# A minibinder against Steinernema dynein light chain

Target, dynein light chain from Steinernema: MADAHMSIVKSTLTPTQKSFAIQCASESLEMYANNKSQLYKRIAREFNDKFGSGWQCCSDSDVECDEAICLKMDSTNIVIFKRKK

Starting binder, 92 residues: SSEEELKEYLEEIYKKLSKEELEKLIKKYAKLFLKEYKKKGKITKKALKYFKYFKYAYYIFFAKYGEDEEFKERAKIYYKYLKFFWKIIRKN

Computed backbone of the complex, before any changes:
Amino acid sequence: MADAHMSIVKSTLTPTQKSFAIQCASESLEMYANNKSQLYKRIAREFNDKFGSGWQCCSDSDVECDEAICLKMDSTNIVIFKRKK
Amino acid sequence: SSEEELKEYLEEIYKKLSKEELEKLIKKYAKLFLKEYKKKGKITKKALKYFKYFKYAYYIFFAKYGEDEEFKERAKIYYKYLKFFWKIIRKN
Repeated sequence: MADAHMSIVKSTLTPTQKSFAIQCASESLEMYANNKSQLYKRIAREFNDKFGSGWQCCSDSDVECDEAICLKMDSTNIVIFKRKK
Repeated sequence: SSEEELKEYLEEIYKKLSKEELEKLIKKYAKLFLKEYKKKGKITKKALKYFKYFKYAYYIFFAKYGEDEEFKERAKIYYKYLKFFWKIIRKN
């Protein structure tokens, strides 16, 4: 059992969005642990499908957005956010 | 889909539970999953049901309490269970 780690660094999402972020990140990491591009793309697609357009996913924890969650899972930063308009 | 319906049903129930009640369910369904898998030697429909009950309870528990210093070690343990159960399911 390698170094398993999961934490919510910060979040401004609703409870429903937060739980889906955790589900989506956990399951995508199982699929694409060694392919970060596909990892982030899948998470963004799932969020857009569930909550409407405008969601993005990346590794940059310094994103400044009103609607965001920053997760750290194992050694991977996962930031899901909606850009301001 | 029937899984999306189950997910929504469980989430509505789990969101109303206390922290203690939710943790009891996480542990209960983890044990039931392993017991069924050990008994049958394969992933049955019943085992998959217990896994789904476990994982959705875990996602909500972590969303609500995973930031709390009090629970971070327990949340880490439940995450290890989740990863272990995924490995078992992938073998089947």

The site combined a helical face of the target, from P15 to E30 and including nearby K50, with strand residues H5, M6, I8 and M73 and loop residues A4 and D74. The binder met it mainly through helices 3 and 4 and the loop between them. All structures and outcomes here were computed, and no affinity was measured. Each candidate was compared with the working design, the best one up to that point.

## Helix 3 and its flanking contacts

The first candidate was A63→G, at a helix 3 alanine that rested against target K18 and S19. The mutation was predicted to be helpful and entered the working design. Glycine only grazed target P15, K18 and S19, while binder Y59 gained a backbone hydrogen bond to S19. Removing the methyl group probably let the helices sit closer, although binder E4 and Y58 lost their contacts.

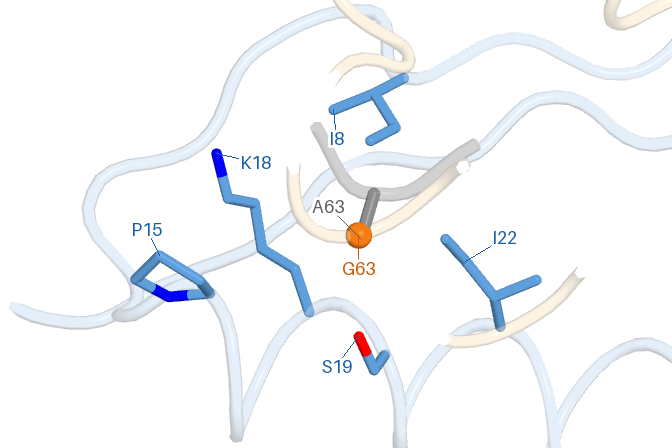
A63→G beside target P15, K18 and S19, with the old side chain in gray, the new one in orange and target residues in blue. In every panel, a dashed line is a polar contact in that particular model; the text counts only contacts that most of the models share.

Next came K7→R with E67→R. Binder K7, in helix 1, hydrogen-bonded to target Q23 and lay near the like charge of K50; loop residue E67 touched target I8 and formed a salt bridge with K18. The pair was predicted to be very harmful. R7 lay against target F20, and R67 bonded to the backbone of I8 and V9. The K18 bridge and binder Y59's bond to S19 were gone. A positive charge near K18 was a plausible cause, though the mutations were not separated here.

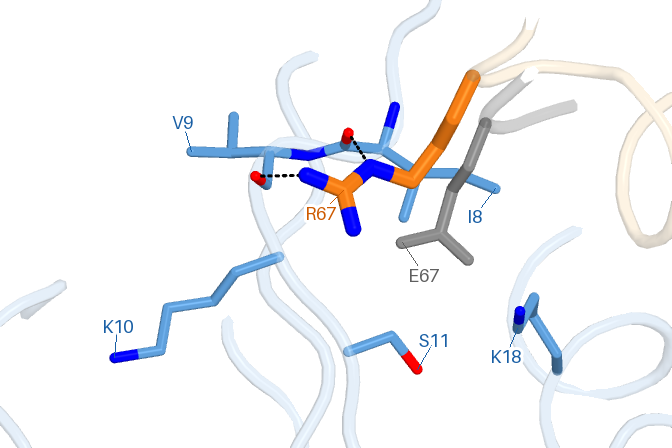
E67→R with target I8, V9 and K18.

K55→I replaced a helix 3 lysine that paired with target E27. The prediction was a harmful change. Isoleucine found no stable partner, and binder Y59 shifted its hydrogen bond from target E27 to S26. A short hydrocarbon presumably had little to offer this acidic spot.

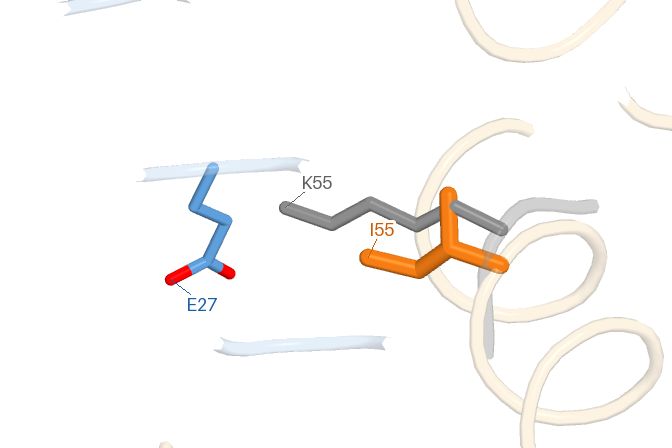
K55→I and target E27.

## The acidic patch and the edges of the site

G63→A restored the alanine facing target K18 and S19, and came with W86→R, at a helix 4 tryptophan lying on target E30. Together they were predicted to be harmful. R86 kept touching E30 and hydrogen-bonded to target S26, but binder Y59 lost its backbone bond to S19. Given the first candidate, the returning methyl group was the likelier culprit.

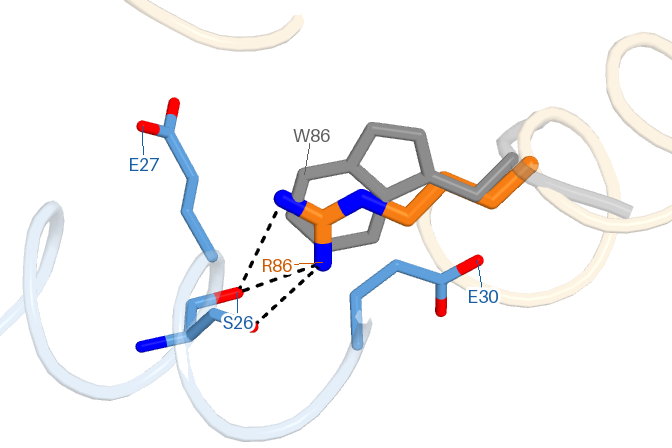
W86→R with target S26, E27 and E30.

W86→K changed that same tryptophan over target E30 on its own. This was predicted to be harmless, without improving on the working design. Lysine made a salt bridge to E30 and a hydrogen bond to S26, while binder K55 and Y59 lost their polar links to target E27. The gains and losses may have cancelled.

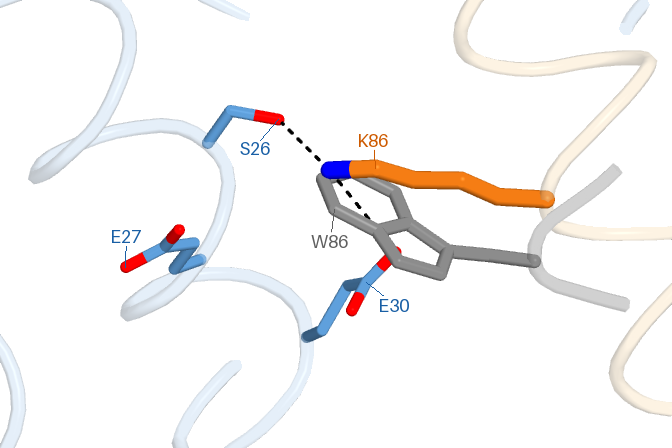
W86→K with target S26, E27 and E30.

K15→L and Y56→W altered binder residues that only brushed target T16 and Q23, respectively. The combination was predicted to be harmful. L15 stayed peripheral, W56 settled against Q23, and binder K7 lost its hydrogen bond to that glutamine, while binder E11 gained a bridge to target K50. The larger ring may have disturbed Q23, but neither mutation was tested alone.

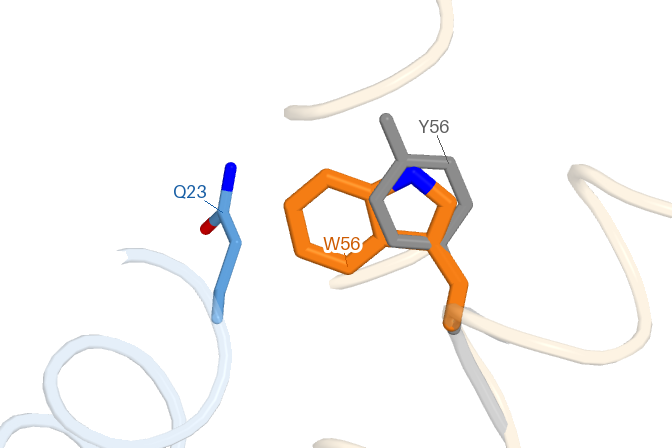
Y56→W and target Q23.

## The loop and the central hydrophobic surface

E67→K reversed the charge that paired with target K18, while K80→S shortened a helix 4 residue touching target A4. The predicted effect was severely harmful. No reliable bound arrangement emerged, so there were no new contacts to read. Repulsion from K18 was again a reasonable suspicion, with the serine's share unknown.

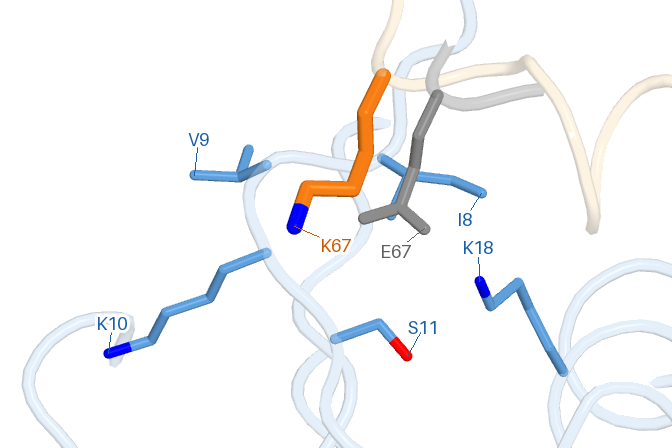
E67→K with target I8 and K18.

Y59→I removed a helix 3 ring that spanned target I22, Q23 and E27 and hydrogen-bonded to E27. It was predicted to be very harmful, and the binder could no longer be placed with confidence. Isoleucine lacks both the reach and the hydroxyl that seemed to let tyrosine serve nonpolar and polar partners at once.

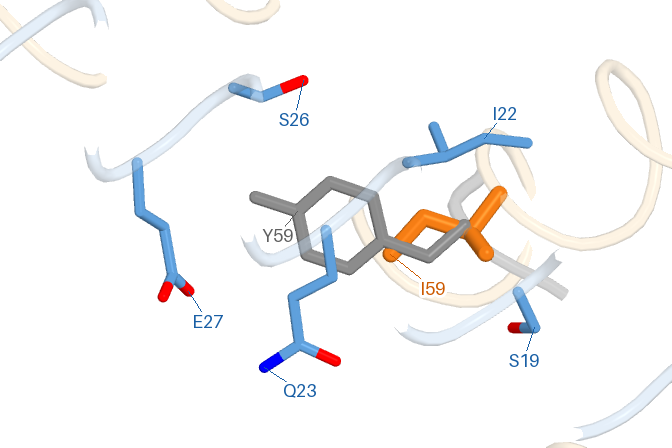
Y59→I with target I22, Q23 and E27.

One turn along, F62→N replaced the ring lying on target M6 and I22. This too was predicted to be strongly harmful, leaving the binding mode uncertain. A small polar amide was probably a poor cover for these hydrophobic side chains.

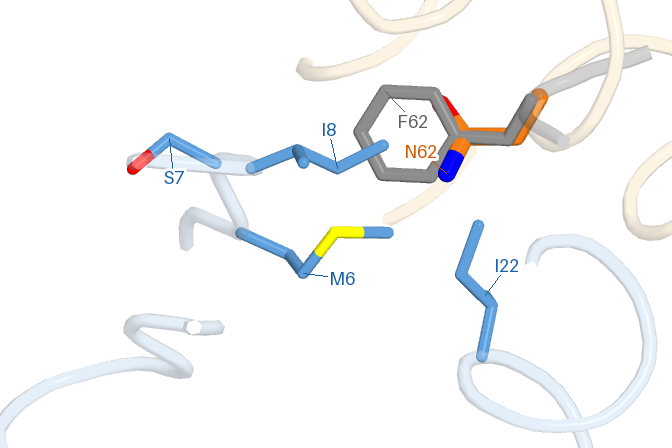
F62→N with target M6, I8 and I22.

F62→W put a larger ring on the same M6 and I22 surface. The change was predicted to be harmless but brought no advantage, so phenylalanine stayed. Tryptophan also reached target S7 and I8, and binder K80 gained a bridge to target D3. The site apparently accepted extra bulk without rewarding it.

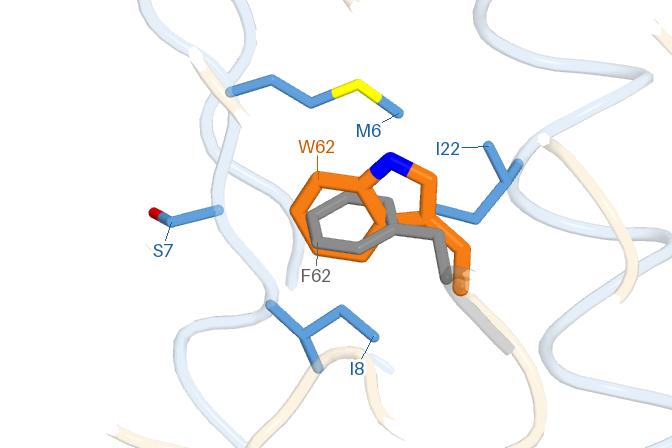
F62→W with target M6, S7, I8 and I22.

E67→Q neutralized the partner of target K18, and Y79→L replaced a helix 4 ring that covered target A4, H5, M6 and M73. The two were predicted to be highly harmful, and no dependable complex was obtained. Losing the charge, the broad aromatic contact or both could have been responsible.

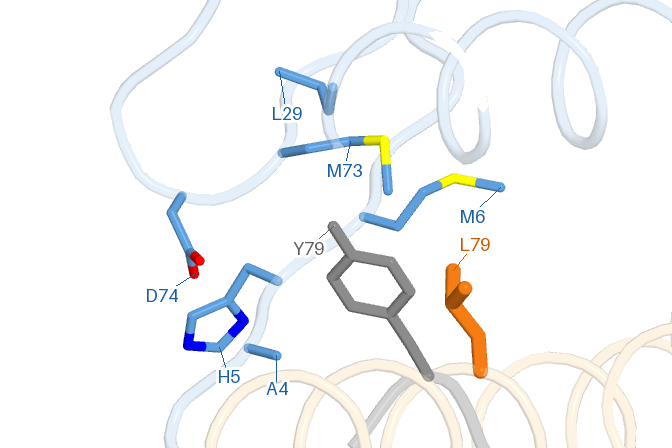
Y79→L with target A4, H5, M6 and M73.

## Along the target helix

K7→T shortened the binder lysine that bonded to target Q23 near K50. It was predicted to be harmless and was not kept. Threonine made no lasting contact, but binder Y56 took up a hydrogen bond to Q23 and binder E11 paired with K50, which may have compensated.

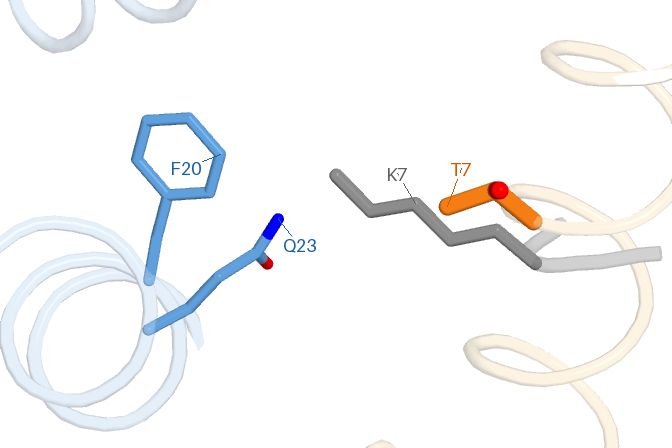
K7→T with target F20 and Q23.

G63→Q added a side chain where glycine skimmed target P15, K18 and S19. The result was predicted to be very harmful, with no convincing placement of the binder. Glutamine likely needed more room than the closely apposed helices allowed.

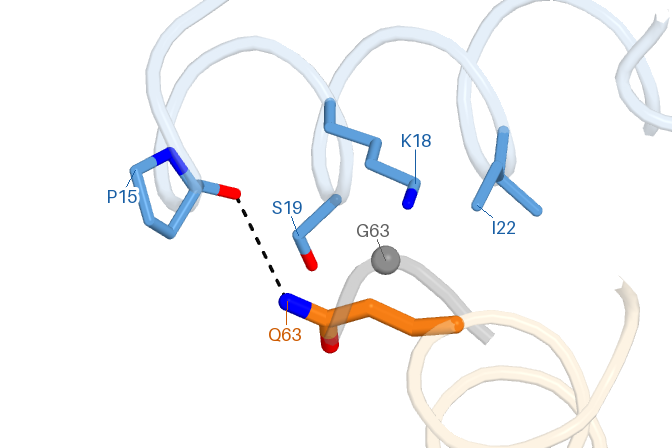
G63→Q with target P15, K18 and S19.

E67→R was then tried alone, replacing the glutamate beside target I8 and K18. It was predicted to be severely harmful, and the complex became uncertain. Charge reversal was thus enough by itself to spoil the prediction, plausibly by turning attraction to K18 into repulsion.

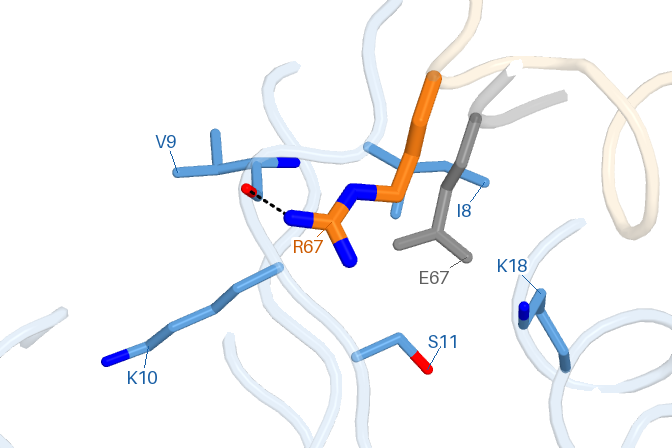
E67→R with target I8, V9 and K18.

K7→V removed the lysine bonded to target Q23, and Y59→M the tyrosine across target I22, Q23 and E27. This candidate was predicted to be very harmful and gave no trustworthy pose. Since position 7 had tolerated the similarly shaped threonine and position 59 had not tolerated isoleucine, suspicion fell mainly on losing the tyrosine.

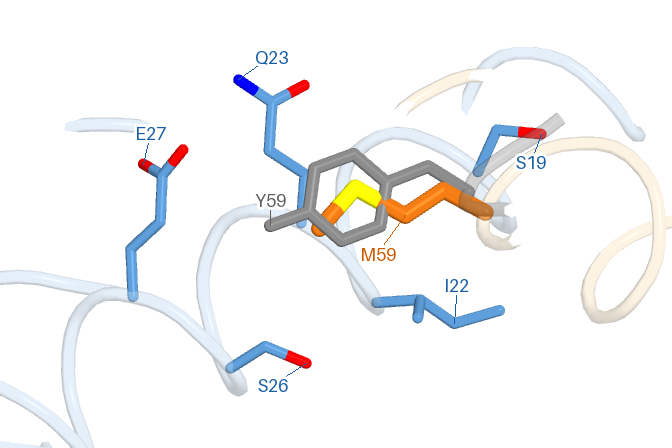
Y59→M with target I22, Q23 and E27.

I60→L changed a helix 3 residue in marginal contact with target S19. The swap was predicted to be harmless, and the working design was left as it was. Leucine touched S19 just as lightly, as might be expected of a conservative change at the edge.

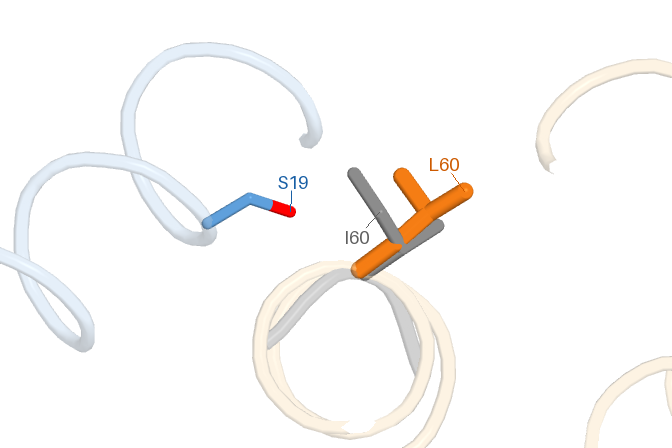
I60→L and target S19.

K7→R was now tested by itself, at the lysine next to target Q23 and K50. It was predicted to be very helpful and joined G63 in the working design. Arginine lost the Q23 bond and remained near the positive K50, so its own contacts did not explain the gain. Elsewhere, binder Y58 reached target I22, and binder K83 touched target A4 and bridged to E30, suggesting a small shift in the whole binder. The earlier double mutant's loss therefore pointed to E67→R.

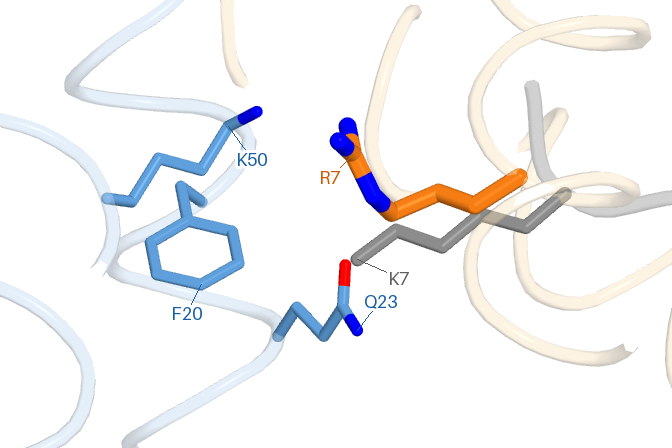
K7→R with target F20, Q23 and K50.

G63→Y placed a ring at the glycine facing target P15, K18 and S19. The prediction was strongly harmful. Tyrosine pressed against these residues and I22, but binder Y59 lost its backbone bond to S19, and both Y58 and Y59 lost touch with target I22. The added contacts seemed to come at the price of wedging the helices apart.

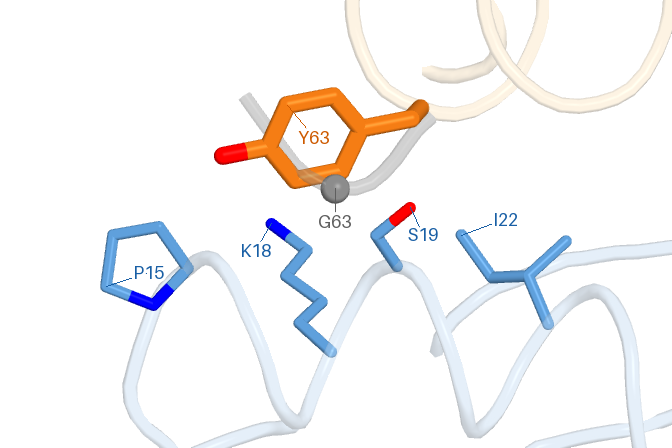
G63→Y with target P15, K18, S19 and I22.

F62→M came with W86→F. In the working design, binder F62 touched target M6, I8, K18, I22 and L71, and binder W86 lay on target E30. The pair was predicted to be helpful and was carried forward. M62 kept to M6 and I22, F86 lay across E27 and E30, and binder Y59 gained a hydrogen bond to target S26. Slimmer hydrophobic side chains may have fitted more comfortably, although the credit could not be divided between them.

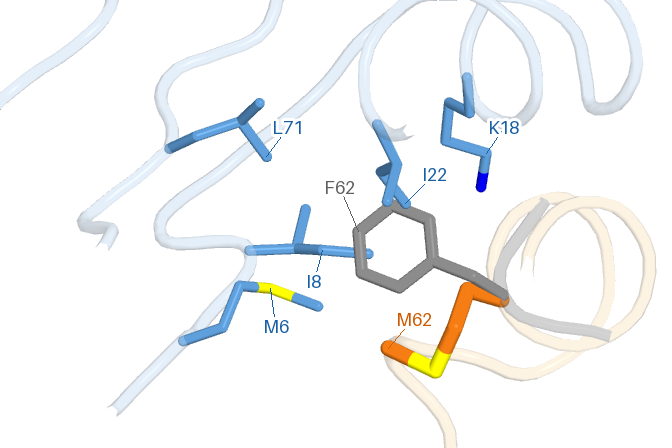
F62→M with target M6, I8, K18, I22 and L71.

## The complex as a whole

The best design carried K7→R, F62→M, A63→G and W86→F. Its modelled interface was confident, and it was predicted to be far better than the starting binder.

Final binder: SSEEELREYLEEIYKKLSKEELEKLIKKYAKLFLKEYKKKGKITKKALKYFKYFKYAYYIFMGKYGEDEEFKERAKIYYKYLKFFFKIIRKN

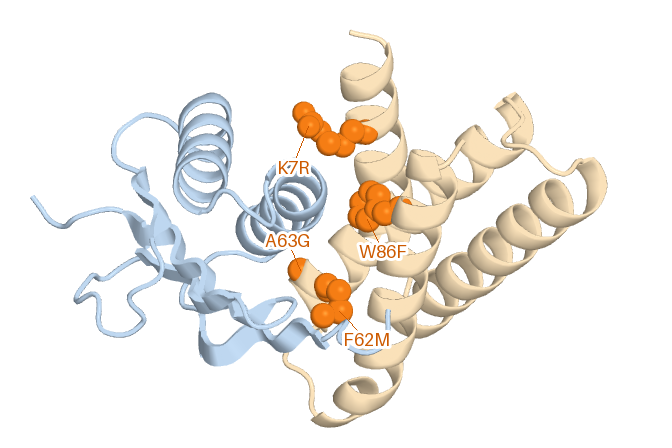
The final complex, with the target in pale blue, the binder in pale orange and side chains that differ from the start as orange spheres.

The predictions favored a binder whose helix 3 lay close against the target helix, with glycine at 63, tyrosine at 59 across target I22, Q23 and E27, and a sizeable hydrophobic residue at 62 over target M6 and I22. Around that core they favored complementary charges: binder E67 for target K18, and binder K55 for target E27. Arginine was preferred at 7, for unclear reasons. Position 86 accepted an aromatic ring or lysine over target E30.

In helix 4, Y79 covered target A4, H5 and M6, K83 bridged to target E30 and D74, and R90 to E30, though none was tested individually. The predictions argued against side chains at 63, nonaromatic replacements at 59, a small polar residue at 62, a positive charge at 67 and trading the charge at 55 for a hydrocarbon.